The starting design is a nanobody modelled against the epsilon subunit of DNA-directed RNA polymerase from Staphylococcaceae.

Target: MAIFKVFFQEVNNKRIIRETTRTRYFEANSESEVRVALKGEDYNIEFVQELSPEHLQYEEANNPDYKVENV

Starting binder: QVQLQESGGGLVQAGGSLRLSCVASGRTISDLNMVWFRQAPGKERKFVAAITRRNTYYAESVKGRFTISRDNAKNTVHLQMNSLKPEDTAVYYCHSDDYRYYENYWGKGTQVTVSS

Predicted starting complex, target first:
Amino acid sequence: MAIFKVFFQEVNNKRIIRETTRTRYFEANSESEVRVALKGEDYNIEFVQELSPEHLQYEEANNPDYKVENV
Amino acid sequence: QVQLQESGGGLVQAGGSLRLSCVASGRTISDLNMVWFRQAPGKERKFVAAITRRNTYYAESVKGRFTISRDNAKNTVHLQMNSLKPEDTAVYYCHSDDYRYYENYWGKGTQVTVSS
């Protein structure tokens, strides 16, 4: 299991409806698992990052909306 | 909006040093968390270092070799890279987070190539 940070934009019928990139965090076994879990969402996924321990420390300490979801 | 511009990349021999700079415009960097990422060919962007108002953070692979700092007067973040290794070869991106507005910004990147 690892934690992944997903950078995405919200879309409707493949059109971007919110220009600002948003982020969500998931615990999963792989990036593929995260992408499959998000298939039903109206997102344009820009990229996915696996969080190293130090990257996780930064995110957890500095993002007040930090919340890890399960796939 | 916020624009980030990296500079200082180049070709260097293993064991050498480079100093990257990231100049921000549109916002004062003291209000932002500033982060360096790098992307090697065919790989994901990986966390390198971050600086916040209170703390610094480093990936394990760069601790003791890289130092992140900021110059608020010049609205600039620096990454001092010492004891460079071929595995440090990547495009280095400057990134900023603004959690007050749920916004983040990316620079266009600067290439660092470390030859053996």

Numbering is sequential along each chain, not by an antibody scheme. The binder's N33, V35, F47, A50, T52 and Y57 gather around Y58 on a target helix. CDR3 reaches the neighbouring loops, while framework W106 rests on the target's strand residues F7 and F47. Every structure, and every gain, loss or tie, is a computational estimate.

We begin with T52->A/A59->L. In the binder, T52 lies against target Y58 and A59 grazes target E54. Predicted affinity is maintained. A52 only brushes target N62, and the leucine finds nothing new. The parent sequence, meaning the best so far, stays unchanged.

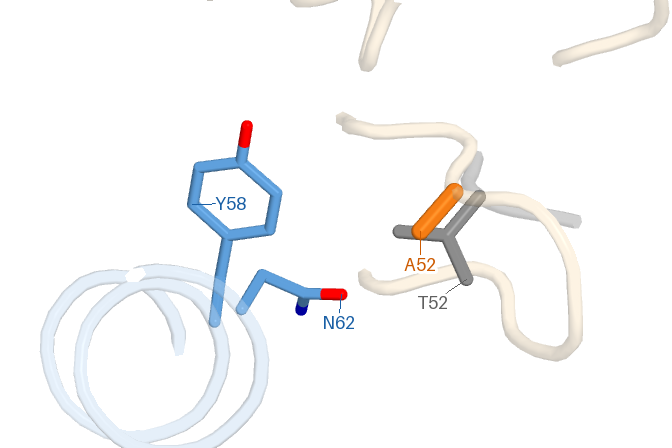
T52->A near target Y58 and N62, with the old side chain gray, the new one orange and target residues blue. These views use one predicted model apiece and draw its polar contacts as dashes; the discussion ignores those that don't recur across predictions.

D97->Q/N104->I replaces two CDR3 hydrogen bonders, one to target Y58 and one to the backbone of target T21. Modelled binding improves, and this becomes the parent sequence. Q97 bonds to target K5 and T23, while I104 packs against target F7 and T21. A longer neutral amide and a hydrophobic side chain plausibly suit this strand surface, though their contributions cannot be separated.

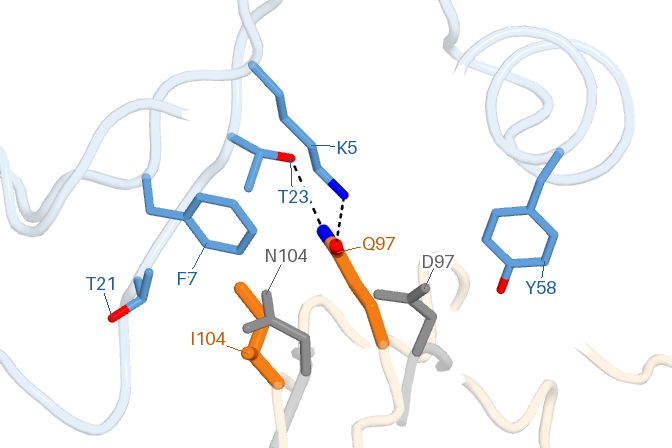
N104->I and D97->Q with target K5, F7, T21, T23 and Y58.

N33->D/Q97->E/Y101->R/I104->E changes both those positions, along with N33, which leans on target Y58, and Y101, which has no stable partner. Predicted affinity goes sharply down. D33 hydrogen-bonds to target Y58 and E97 forms a salt bridge with target K5, but E97 also sits near target E59, and E104 near target E46. Repulsion may outweigh the gains.

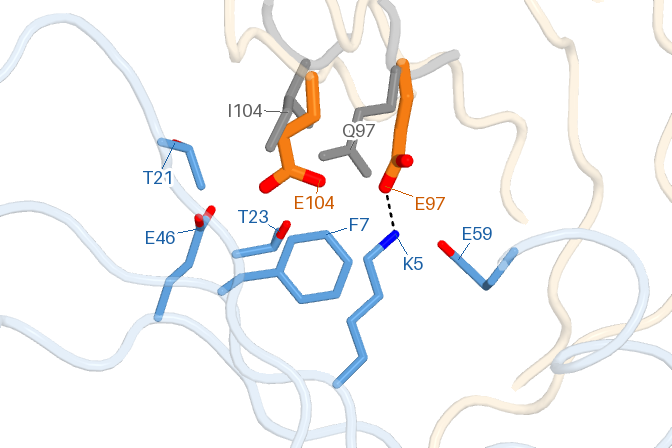
I104->E and Q97->E with target K5, F7, T21, E46 and E59.

Y57->M/Y99->L removes two tyrosines. Y57 covers target Q57 and Y58 and bonds to N62; Y99 bonds to target E59 and lies along N62, N63 and P64. The binder is expected to bind far more loosely. M57 keeps the packing without the hydrogen bond, and L99 touches only target N63, suggesting that one or both rings matter.

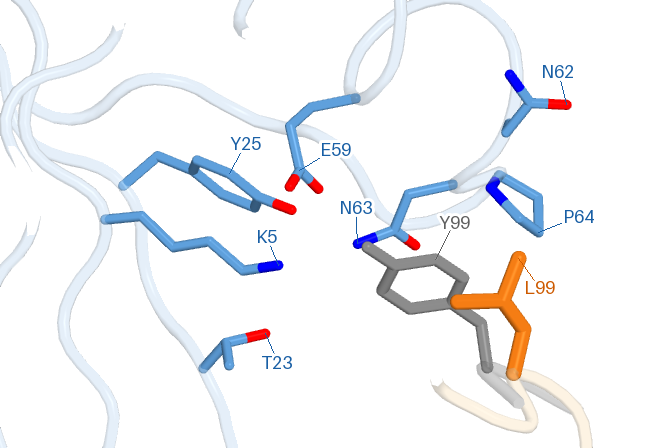
Y99->L with target E59, N62, N63 and P64.

In Y58->R/A59->V/Y101->R/Y102->M, the binder's Y58 and A59 skim target E54, Y101 is free, and Y102 rests on target R22. The mutations are predicted to make a more potent binder, and all four carry forward. The contacts scarcely change, with M102 still on target R22, so they do not explain the gain.

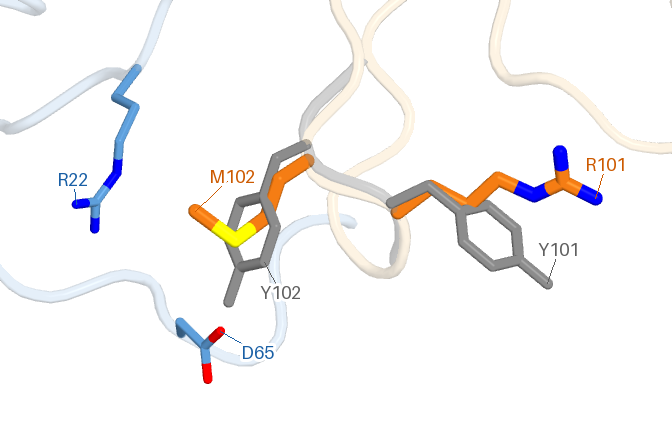
Y102->M and Y101->R with target R22 and D65.

T52->N/Y57->R/Q97->V/Y99->G alters two neighbours of target Y58, the amide bonded to target K5 and T23, and the ring on target N62 and N63. The variant is expected to lose much of its affinity. No reliable binding mode emerges, perhaps because so many supports go at once.

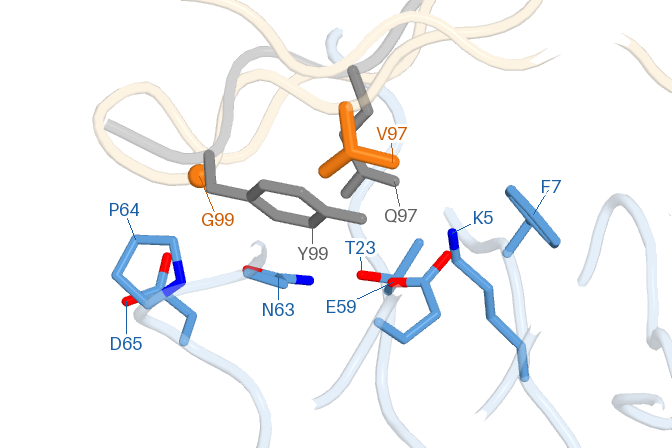
Y99->G and Q97->V with target K5, T23, E59 and N63.

Next is N33->A/V59->F, where N33 contacts target Y58 and V59 lightly meets target S52 and E54. Predicted affinity worsens. A33 still touches target Y58 and F59 settles against target S52, leaving no obvious cause.

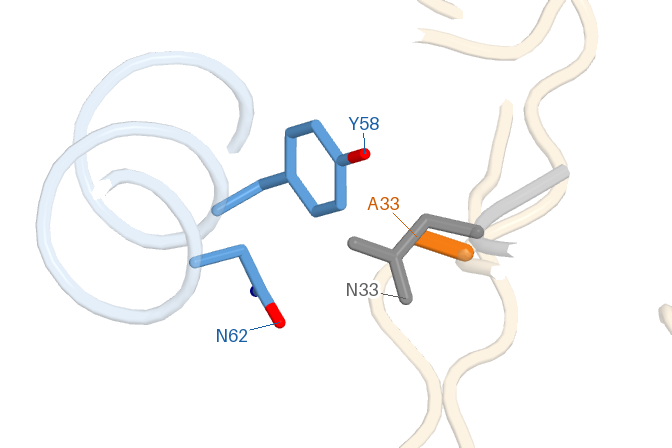
N33->A with target Y58 and N62.

T52->S/Y57->K changes two residues resting on target Y58, the tyrosine also bonding to N62. Modelled binding weakens. S52 picks up a hydrogen bond to target N62, but K57 only grazes target Q57. Neither now packs against target Y58, which probably accounts for the loss.

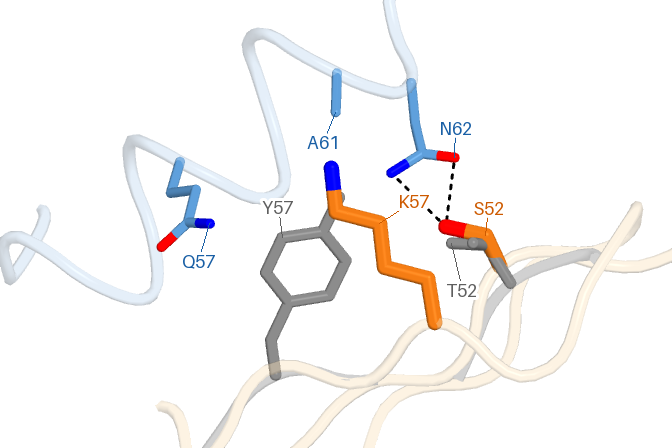
Y57->K and T52->S with target Q57, A61 and N62, the old binder overlaid on the new pose.

A50->L/Y57->N also involves two residues lining target Y58. Computed affinity drops steeply. The binder cannot be placed with confidence; leucine may crowd the target's ring, while asparagine may be too small to cover it.

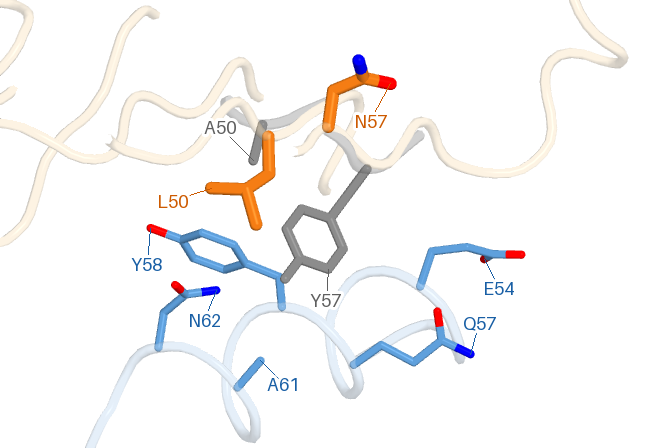
Y57->N and A50->L with target E54, Q57, Y58 and N62, the variant overlaid on the earlier pose.

R58->Y/Q97->E/M102->Y/I104->E replaces a marginal contact with target E54, the bonds to target K5 and T23, and packing on target R22, F7 and T21. Much looser binding is predicted. Despite new bonds from Y102 to target T20 and D65, and from E97 to target K5 and Y58, E97 again neighbours target E59 and E104 loses target T21. The acids are the likely liability.

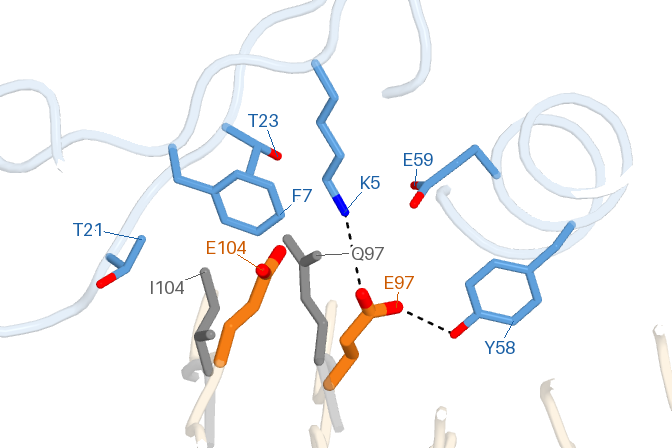
Q97->E and I104->E with target K5, F7, T21, Y58 and E59.

In N55->G/Y99->F, N55 has no lasting contact, while Y99 bonds to target E59 and packs against N62 and N63. The modelled binder becomes more potent and is the new parent sequence. F99 keeps the packing without the hydroxyl. In CDR2, T52 now bonds to target N62 and R54 to the backbone of target A61. Glycine may let that loop settle closer, though neither mutation is tested alone.

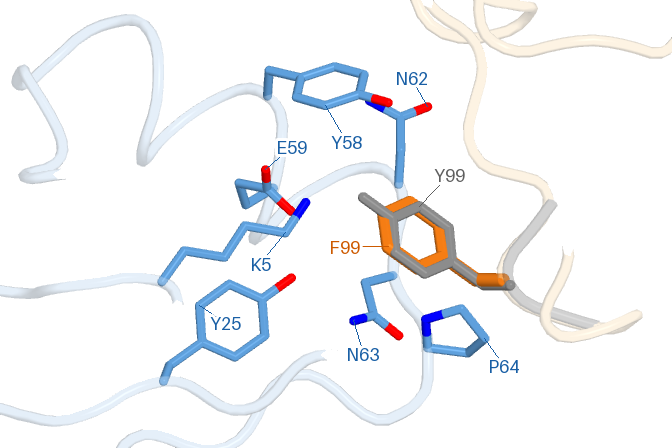
Y99->F with target Y58, E59, N62 and N63.

F99->Y/I104->N restores two original residues, replacing the ring on target N62 and N63 and the isoleucine on target F7 and T21. The variant is expected to lose affinity. Y99 bonds to target K5 and E59, but N104 loses target T21, Q97 loses target T23, and W106 leaves target F7. Added hydrogen bonds apparently do not compensate for a loosened strand contact.

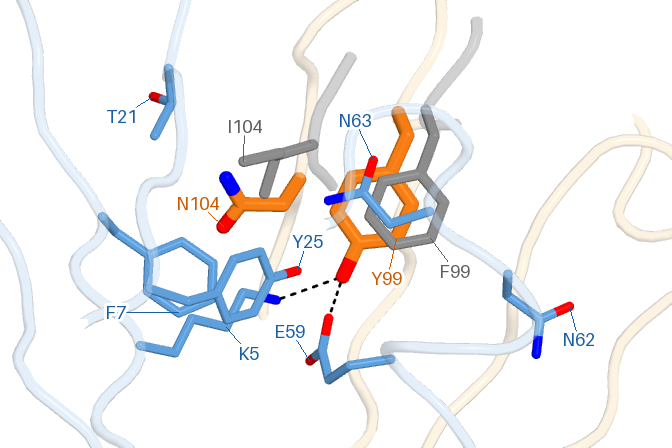
F99->Y and I104->N with target K5, F7, T21, E59, N62 and N63.

R54->E/F99->T changes the arginine holding target A61 and the ring against target N62 and N63. Predicted affinity declines. T99 bonds to target N63, but the binder's E54 finds no partner and T52 releases target N62. The hold on the end of the helix seems to slip.

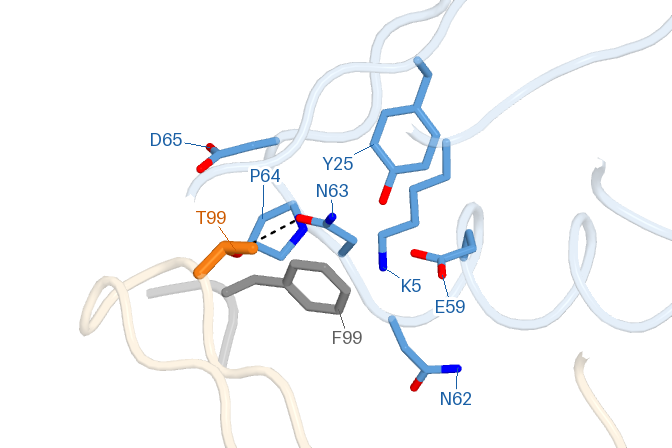
F99->T with target E59, N62, N63 and P64.

N33->R/T52->W/R54->L/I104->V touches the contacts with target Y58, N62 and A61, plus those with F7 and T21. Computed binding is far worse. There is no dependable pose to inspect, though arginine and tryptophan could well be too bulky beside target Y58.

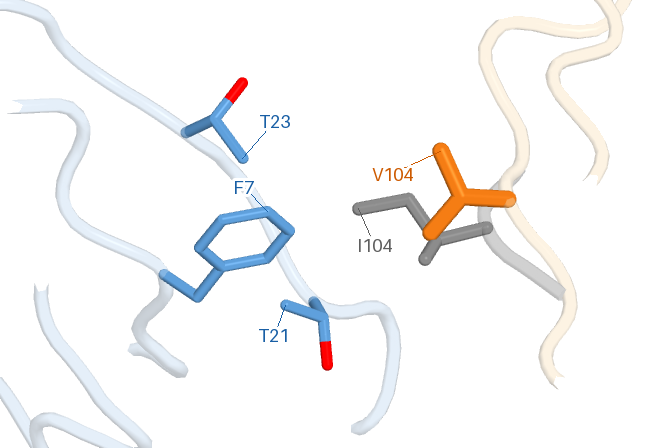
I104->V with target F7, T21 and T23, the variant overlaid on the earlier pose.

R58->A/V59->Y/F99->T/M102->F alters two light contacts near target E54, the ring on target N62 and N63, and the methionine on target R22. Predicted affinity goes down. T99 engages target N63 and D65, Y59 meets target S52, and F102 retains target R22. With contacts also gained elsewhere, the cause is unclear, although the missing ring at 99 is a candidate.

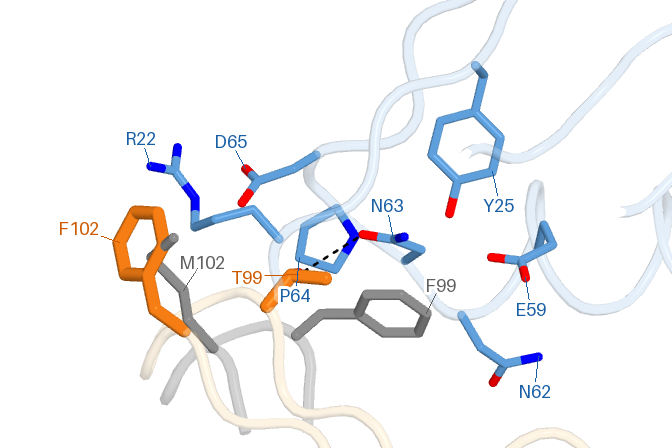
F99->T and M102->F with target R22, N62, N63 and D65.

R58->Y/V59->A/Q97->E/F99->Y changes the same light contacts, the amide on target K5 and T23, and the ring on target N62 and N63. The binder is expected to bind much more loosely. E97 again pairs with target K5 while lying near target E59, and Y99 bonds to both but loses target N62. This large loss comes with I104 intact, strengthening the suspicion of glutamate at 97, although three reversions accompany it.

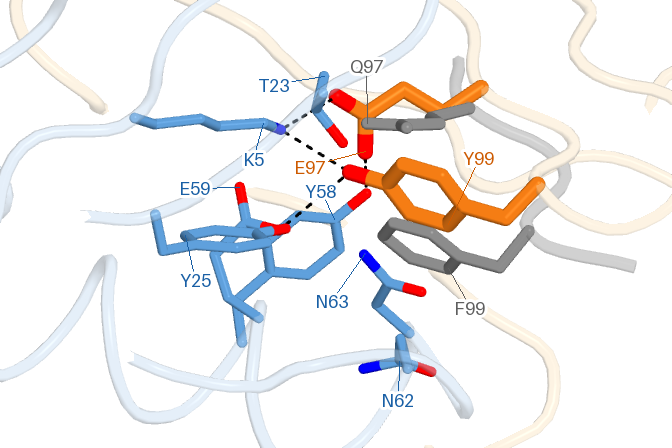
F99->Y and Q97->E with target K5, T23, Y58, E59 and N62.

In Y57->H/M102->F, Y57 spans target Q57, Y58 and N62, and M102 rests on target R22. The modelled binder is less potent. Histidine preserves the packing but not the bond to target N62, and F102 only skims target T20 through R22. A ring alone may not suffice at 57.

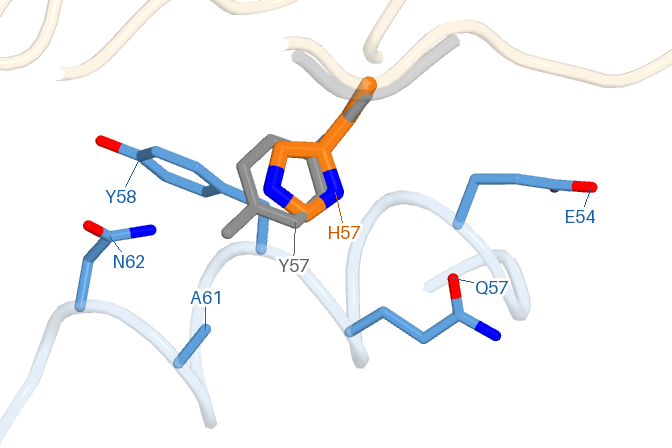
Y57->H with target Q57, Y58, A61 and N62.

N33->P/V35->I/Y57->N/F99->L replaces three residues around target Y58 and the ring on target N62 and N63. A large loss of affinity is predicted. No convincing complex forms; both rings are gone, and proline may also distort CDR1.

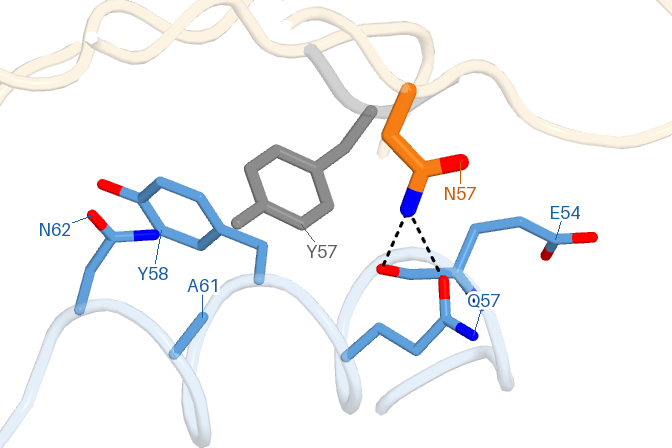
Y57->N with target Q57, Y58 and N62, the variant overlaid on the earlier pose.

R54->K/R58->V/F99->R/I104->V changes the contacts with target A61, E54, N62 and N63, and F7 and T21, respectively. Predicted affinity worsens. K54 keeps the backbone bond without packing on target A61, R99 engages target N63 but not N62, and V104 retains both partners. Thinner packing at the helix end is a plausible cause.

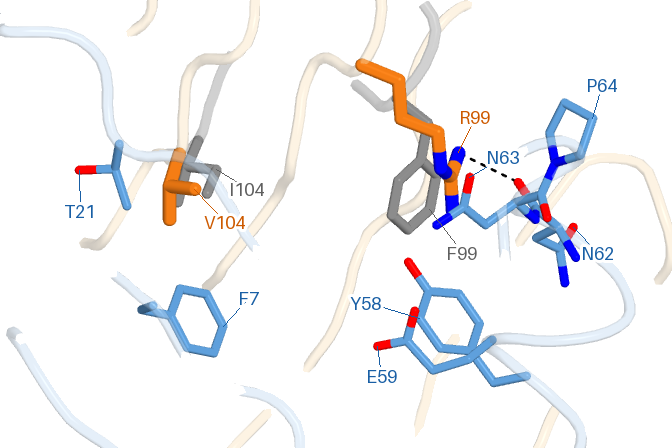
F99->R and I104->V with target F7, T21, N62 and N63.

The best design overall is the one reached with N55->G/Y99->F. It has a confidently modelled interface and is predicted to bind far better than the start, carrying N55->G/Y58->R/A59->V/D97->Q/Y99->F/Y101->R/Y102->M/N104->I.

Final binder: QVQLQESGGGLVQAGGSLRLSCVASGRTISDLNMVWFRQAPGKERKFVAAITRRGTYRVESVKGRFTISRDNAKNTVHLQMNSLKPEDTAVYYCHSQDFRRMEIYWGKGTQVTVSS

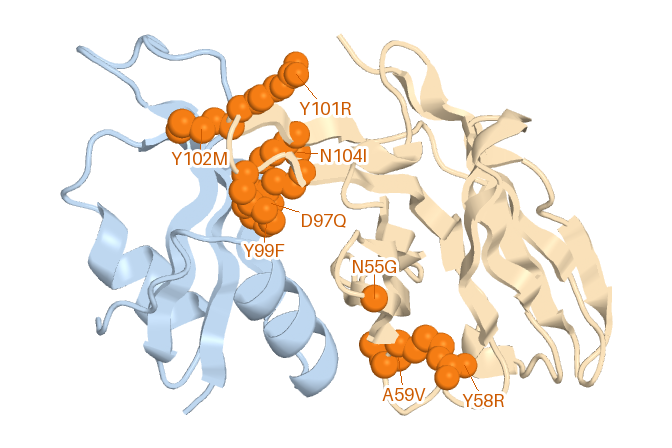
The whole final complex, with the target pale blue, the binder pale orange and side chains that differ from the start as orange spheres.

The predictions favor a binder that encloses target Y58, with compact side chains at 33, 35, 50 and 52, phenylalanine at 47 and tyrosine at 57. Every variant replacing that tyrosine fares worse, although always alongside other mutations. At the helix end, they favor T52 and R54 bonding to target N62 and A61, glycine at 55, and an aromatic ring at 99, phenylalanine in the best design. On the strand surface, they favor neutral glutamine at 97 for target K5 and T23, and hydrophobic I104 beside W106 on target F7. They argue against glutamate at 97 or 104, near the target's own acids, against bulky residues at 50 or 52, and against giving up packing for an extra hydrogen bond or salt bridge.